Biochemist: A lone tryptophan sits on a helix in this site, among strands and loops. The target is a TFIIS-type domain-containing protein from the Bacteroidota/Chlorobiota group, and the binder is a nanobody, each numbered sequentially along its chain.

The target reads: MSKSKYVTQVCTSCGRESKMEIIGAVVGAENKIWYRCTRCHHSMMVDTAVKSKQDNVITYNREECVDYSPEKVFAVGVSIYHTDWDDMGKVTSKEKTSSGGNAIWVQFEKNGIKKLIENLQLAD

The starting nanobody reads: QVQLQESGGGLVQAGGSLRLSCAASGSVSFIYDSGWYRQAPGKQRELLASISYSGKTYYADSVKDRFTISRDNAKNTVYLQINSLKPEDTAVYYCNSDIRGYSSELYDYWGQGTQVTVSS

Predicted starting complex, target first:
Amino acid sequence: MSKSKYVTQVCTSCGRESKMEIIGAVVGAENKIWYRCTRCHHSMMVDTAVKSKQDNVITYNREECVDYSPEKVFAVGVSIYHTDWDDMGKVTSKEKTSSGGNAIWVQFEKNGIKKLIENLQLAD
Amino acid sequence: QVQLQESGGGLVQAGGSLRLSCAASGSVSFIYDSGWYRQAPGKQRELLASISYSGKTYYADSVKDRFTISRDNAKNTVYLQINSLKPEDTAVYYCNSDIRGYSSELYDYWGQGTQVTVSS
Repeated sequence: MSKSKYVTQVCTSCGRESKMEIIGAVVGAENKIWYRCTRCHHSMMVDTAVKSKQDNVITYNREECVDYSPEKVFAVGVSIYHTDWDDMGKVTSKEKTSSGGNAIWVQFEKNGIKKLIENLQLAD
Repeated sequence: QVQLQESGGGLVQAGGSLRLSCAASGSVSFIYDSGWYRQAPGKQRELLASISYSGKTYYADSVKDRFTISRDNAKNTVYLQINSLKPEDTAVYYCNSDIRGYSSELYDYWGQGTQVTVSS
């Protein structure tokens, strides 16, 4: 017999996270997966295509991004476009140096995590 | 590749002065923010002074009347003038700088340190 595969997820019968055995897909509907709770033995069917598409797909459109420039100020959670890299990312945190300089941390789709200047001001 | 190189440390008698330099070399657009730190044996590293790209400065209370931070952006160099030195100023002095890349990204670098020893 093939080894059983498991996932941890909330069991609707137990009402808490449980180790769930993957029983198999519905014939002709490969995104509909049967699970069995190893604690209470309740079986449930989950349509992974709808949930995965809604929960796990993050789509950035260029039109929804603010163009990055070092003179601008960005809020955490804003999506930005970096023209030099042709890359989109989300601002995840902000940093202020001991001398008052400003930077943002951004998770880019292509370039990964980068620290960028924000609120760049030339000397008064 | 960027390197920070400290220089200007050494042995000096109490009451003396040294000028420490931190030069950035390599693929450097410019030094954005920079700071000087020190670490004495058995102690934690402490921030002494920092300087922003715009020239704004910060000094720790322990050194604010004796130390002066400055920068020469044309040379990609930050200086720490340390005056009226006391034996308790003996430490390894470190430069830490955020270096601006050509697309406004920042990279954080530390120098290897320069020893300052103040004899009584």

Structural biologist: Every structure and every shift in binding here comes from computation, not measurement. Each step mutates the template, meaning the best nanobody so far, and is compared with it.

Biochemist: What do S52L, D98E and S104G do?

Structural biologist: They are predicted to weaken binding. L52 rests against target S99, but G104 gives up contact with target Y68 and P70, and the pose shifts. E98, though still acidic, loses the salt bridge to target K115, a plausible cost.

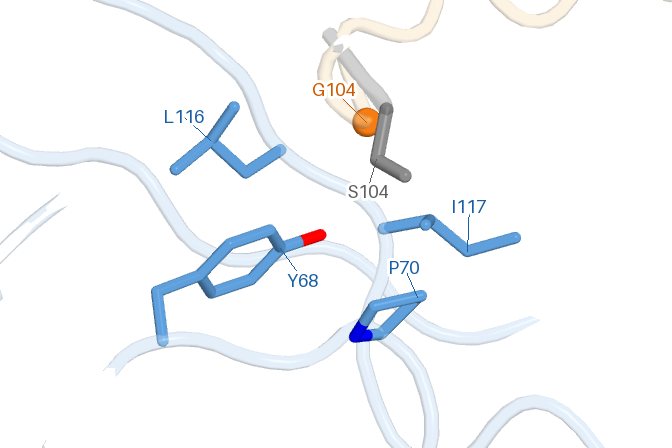
S104G, with the old side chain gray, the new residue orange, and target Y68, P70, L116 and I117 blue. Throughout, dashed lines are the polar contacts of just the one model drawn; the text goes by what most predictions agree on, which may be fewer bonds.

Biochemist: And Y32A, S54H and E105D?

Structural biologist: They are computed to be strongly unfavorable, leaving no reliable pose. Alanine lacks the ring that covers target I117, and aspartate shortens the side chain lying on target W85. S54 only grazes the target.

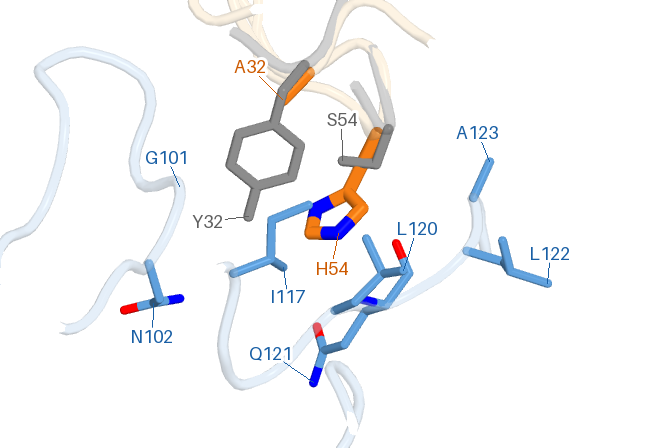
Y32A and S54H, overlaid on the template's pose near target N102, I117 and Q121.

Biochemist: What about Y32H, D33N and S52N?

Structural biologist: Binding is predicted to weaken greatly, with no dependable placement. The template's Y32 hydrogen-bonds to the backbone of target N102, and its D33 to target T97 and S99; even similar side chains may not preserve that network.

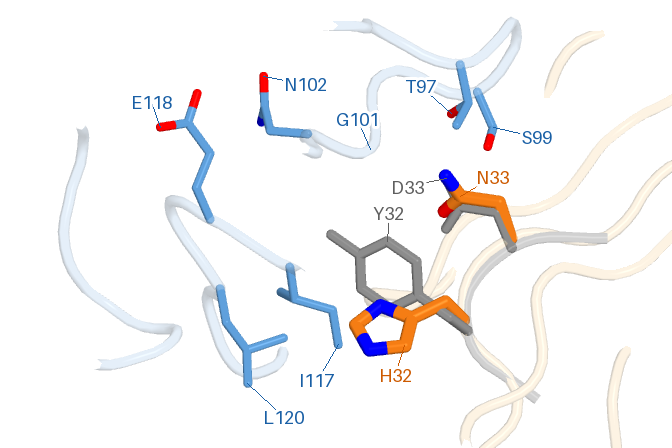
Y32H and D33N, overlaid on the template's pose near target T97, S99 and N102.

Biochemist: How do D33E, S52L and S103N fare?

Structural biologist: They are predicted to strengthen binding, and all enter the template. E33 keeps the bonds to target T97 and S99, while L52 spreads over target S99, G100 and G101, where glycines leave backbone accessible. N103 loses a hydrogen bond to target D84, but binder Y53 gains one to target Q121. Better packing may explain it, though no mutation is isolated.

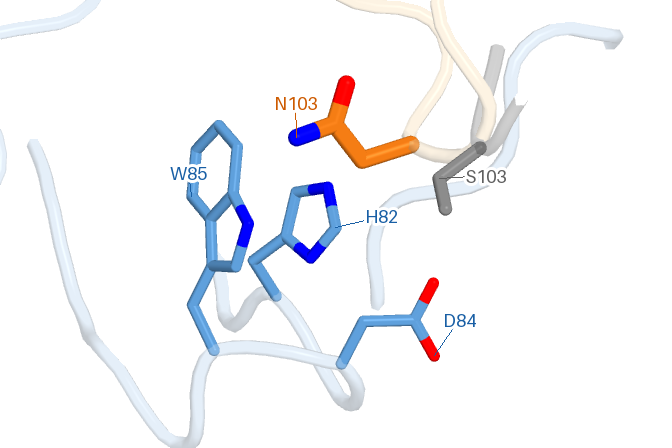
S103N beside target H82, D84 and W85, with the old binder overlaid on the new pose.

Biochemist: From there, E33Q, N103G and L106Q?

Structural biologist: That step is computed to be very unfavorable, and no convincing complex emerges. Q33 removes the charge facing the hydroxyls of target T97 and S99, and Q106 puts a polar amide where leucine meets target K115 and I117.

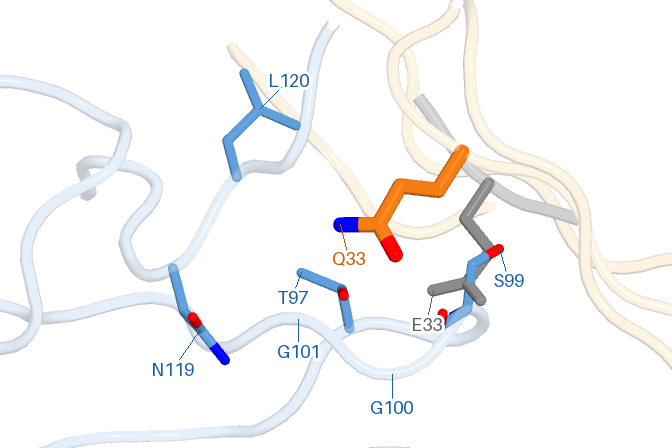
E33Q near target T97, S99, G100 and G101.

Biochemist: Suppose it is E33K, I51L and E105G?

Structural biologist: These are predicted to weaken binding sharply, with no trustworthy pose. Lysine cannot accept E33's hydrogen bonds, and glycine removes the E105 side chain, which lies against target W85 and pairs with target K114.

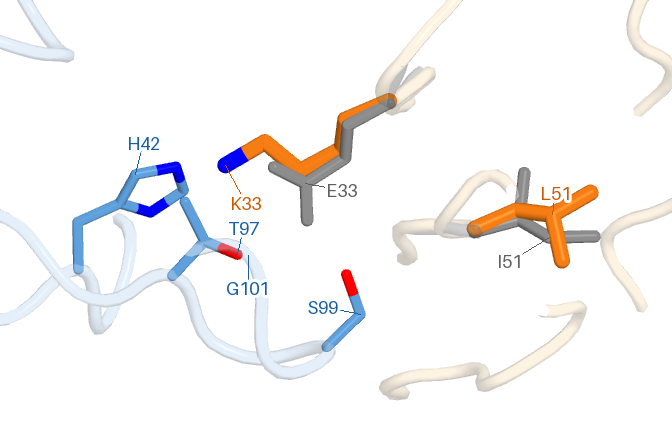
E33K and I51L, overlaid on the template's pose near target H42, T97 and S99.

Biochemist: What happens with Y58S, R100W and L106M?

Structural biologist: They are computed to be unfavorable. W100 touches more of the target, adding Y68, P70 and L116, but the pose moves, S58 lacks the hydrogen bond to target H41, and M106 loses the backbone pairing with target K115. The added bulk apparently does not compensate.

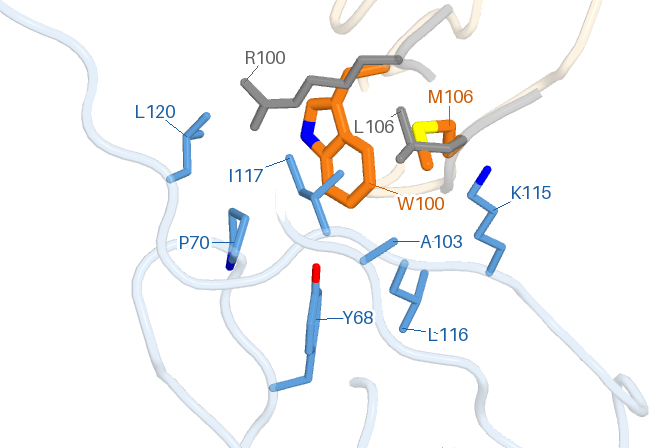
R100W and L106M near target Y68, P70, K115 and I117.

Biochemist: And E33N, N103H and L106D?

Structural biologist: Predicted binding weakens greatly, and the placement is uncertain. N33 is shorter than glutamate and neutral, while D106 brings a charge to leucine's nonpolar contact with target I117. Either could be costly.

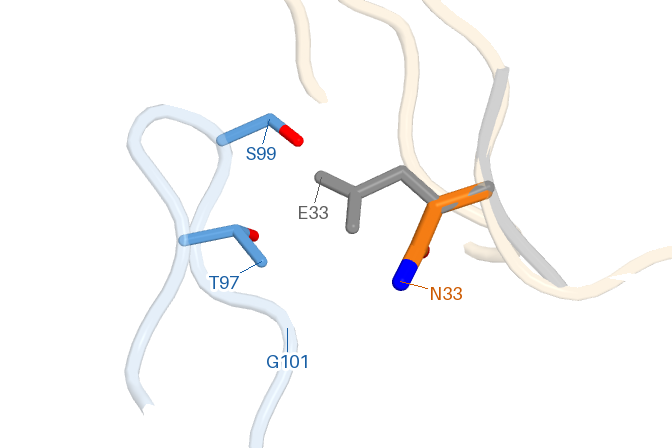
E33N, overlaid on the template's pose near target T97, S99 and G101.

Biochemist: What of E33N with L52K and E105P?

Structural biologist: This is computed to be strongly unfavorable too, without a settled pose. Besides removing two acids, it puts a charge where L52 covers the target's glycines, and proline may distort CDR3 beside its backbone pairing with the target.

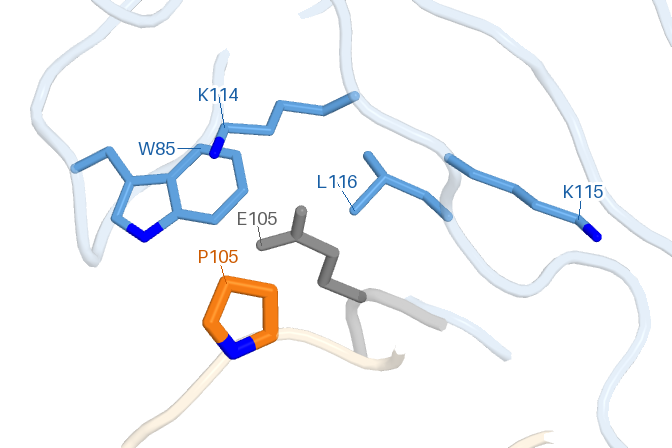
E105P, overlaid on the template's pose near target W85, K114 and K115.

Biochemist: How about Y53F, Y58H and L106M?

Structural biologist: They are predicted to weaken binding severely, with no credible complex. The template's Y53 and Y58 hydrogen-bond to target Q121 and H41 respectively, so keeping a ring may not suffice, although M106 could also contribute.

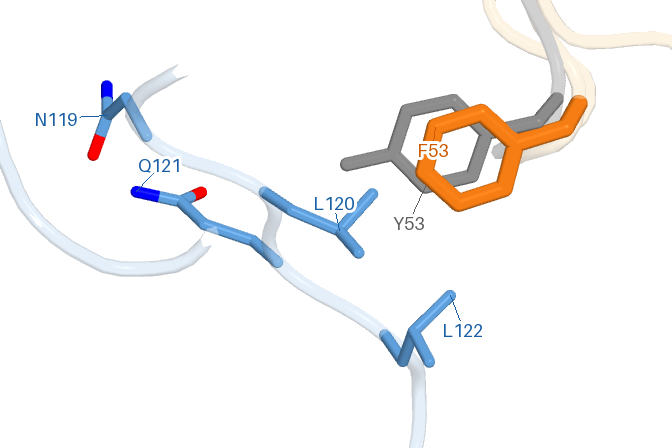
Y53F, overlaid on the template's pose near target L120, Q121 and L122.

Biochemist: What follows from F30M, Y58S and R100L?

Structural biologist: The combination is computed to be unfavorable. L100 still touches target I117, and F30 has little contact to lose. S58 again forfeits target H41, and binder L47 leaves target C40, suggesting that tyrosine helps seat this side.

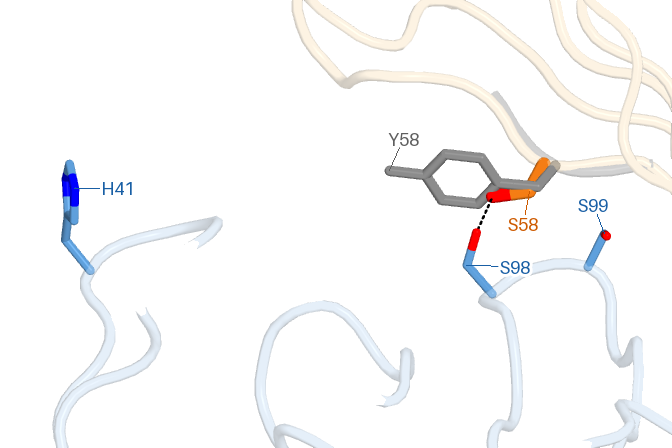
Y58S near target H41, S98 and S99.

Biochemist: And Y32T, L52A and S104Y?

Structural biologist: Binding is predicted to weaken greatly, with no reliable pose to inspect. Y32 and L52 both lean on target G101 in the template, so shrinking them probably leaves a gap.

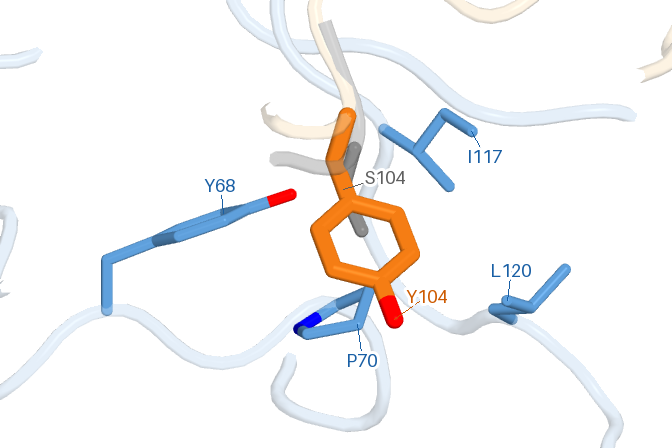
S104Y near target Y68, P70, I117 and L120.

Biochemist: What do Y32M, K56D and S104L give?

Structural biologist: They are computed to be very unfavorable, and the binder's position is unresolved. Methionine is hydrophobic but has no hydroxyl to offer the backbone of target N102. The charge reversal at 56 and bulk at 104 cannot be judged separately.

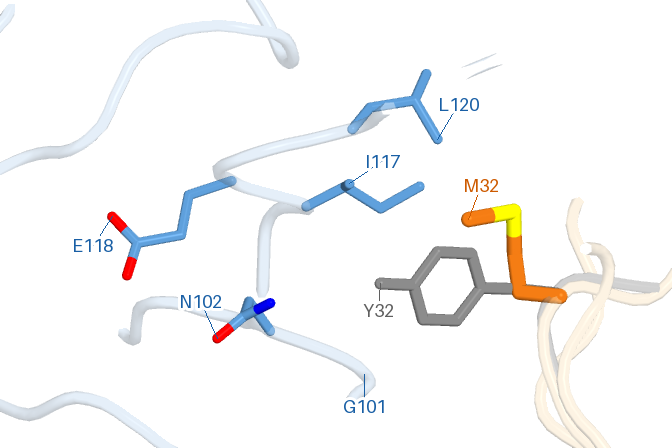
Y32M, overlaid on the template's pose near target G101, N102 and I117.

Biochemist: How do L52N, Y53M and N103Q compare?

Structural biologist: They are predicted to weaken binding greatly, although a pose remains. N52 trades broad packing for a hydrogen bond to the backbone of target S99. M53 loses target Q121, and Q103 touches target H82 without the former backbone bond. The new polar contact seems a poor exchange.

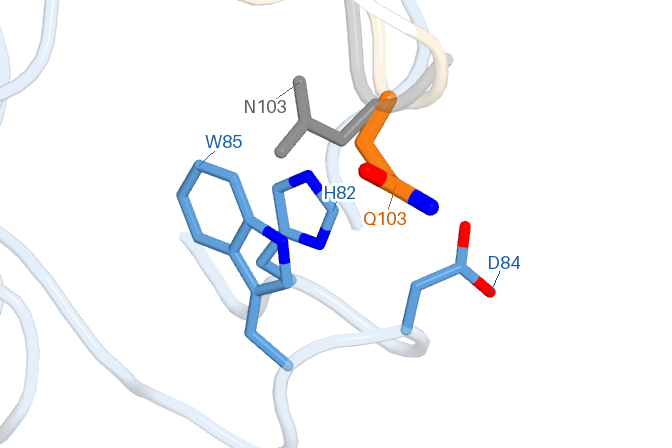
N103Q near target H82, D84 and W85.

Biochemist: What about F30M, Y58T and S104Y?

Structural biologist: That step is computed to be unfavorable. Y104 adds packing against target I117 and L120, but the pose shifts. T58 bonds to the backbone of target S98 and loses target H41, while binder L47 again leaves target C40.

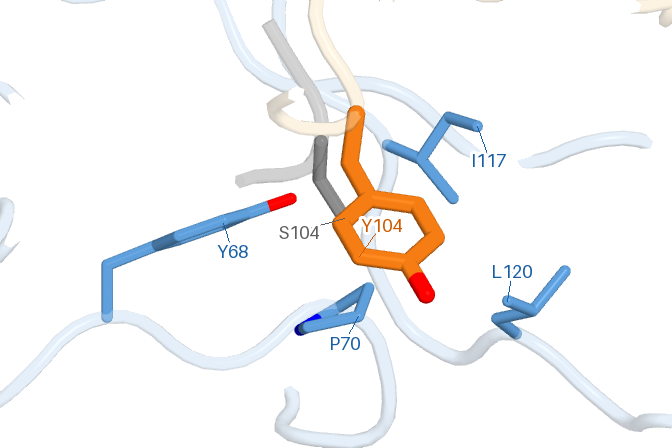
S104Y beside target Y68, P70, I117 and L120.

Biochemist: And E33I, Y53L and S104G?

Structural biologist: A large weakening of binding is predicted, with no dependable pose. Neither aliphatic side chain can replace the hydrogen bonds from E33 to target T97 and S99, or from Y53 to target Q121.

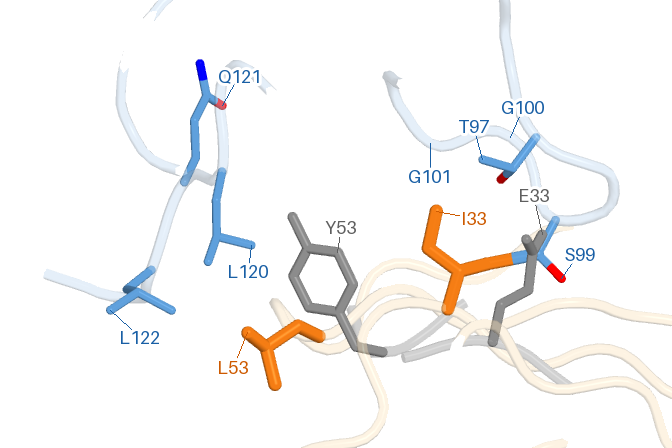
E33I and Y53L, overlaid on the template's pose near target T97, S99 and Q121.

Biochemist: What comes of F30M, S104G and Y107L?

Structural biologist: They are computed to be favorable and join the template. G104 loses target Y68 and P70 but keeps its backbone bond to target I117, and binder N103 settles against target H82 and D84. M30 and L107 make no steady target contact. Glycine may let the loop adjust, but the contacts do not clearly explain the gain.

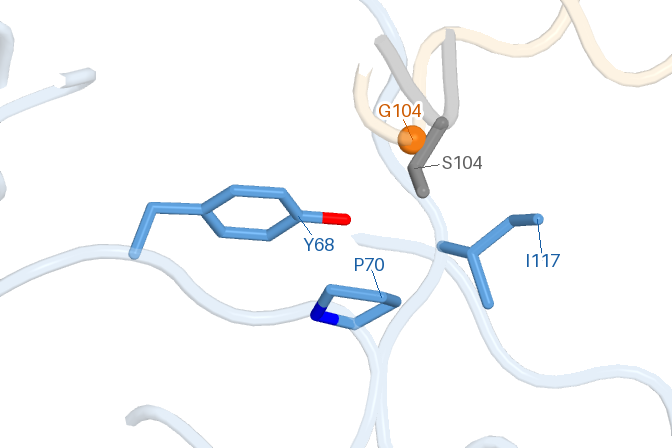
S104G near target Y68, P70 and I117.

Biochemist: Which design is best overall?

Structural biologist: That one, carrying F30M, D33E, S52L, S103N, S104G and Y107L, which together are predicted to strengthen binding greatly over the start.

It reads: QVQLQESGGGLVQAGGSLRLSCAASGSVSMIYESGWYRQAPGKQRELLASILYSGKTYYADSVKDRFTISRDNAKNTVYLQINSLKPEDTAVYYCNSDIRGYNGELLDYWGQGTQVTVSS

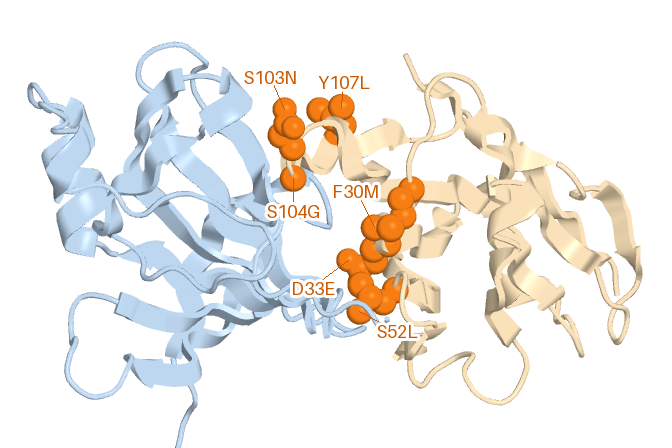
The final complex, with the target pale blue, the binder pale orange and side chains differing from the start as orange spheres.

Biochemist: So what does this target want from a binder?

Structural biologist: Mutations come in groups here, so individual preferences are inferences. The predictions favor an acid at binder position 33 facing target T97 and S99, and leucine at 52 over the neighboring glycines. They favor tyrosines at 32, 53 and 58, combining packing with hydrogen bonds to target N102, Q121 and H41.

In CDR3, they favor backbone pairing from G104 and L106 to target I117 and K115, with the leucine packed against both, and salt bridges from D98 and E105 to target K115 and K114. They argue against removing the charge at 33, replacing those tyrosines, making 52 or 106 polar, or adding bulk to CDR3 while giving up hydrogen bonds elsewhere.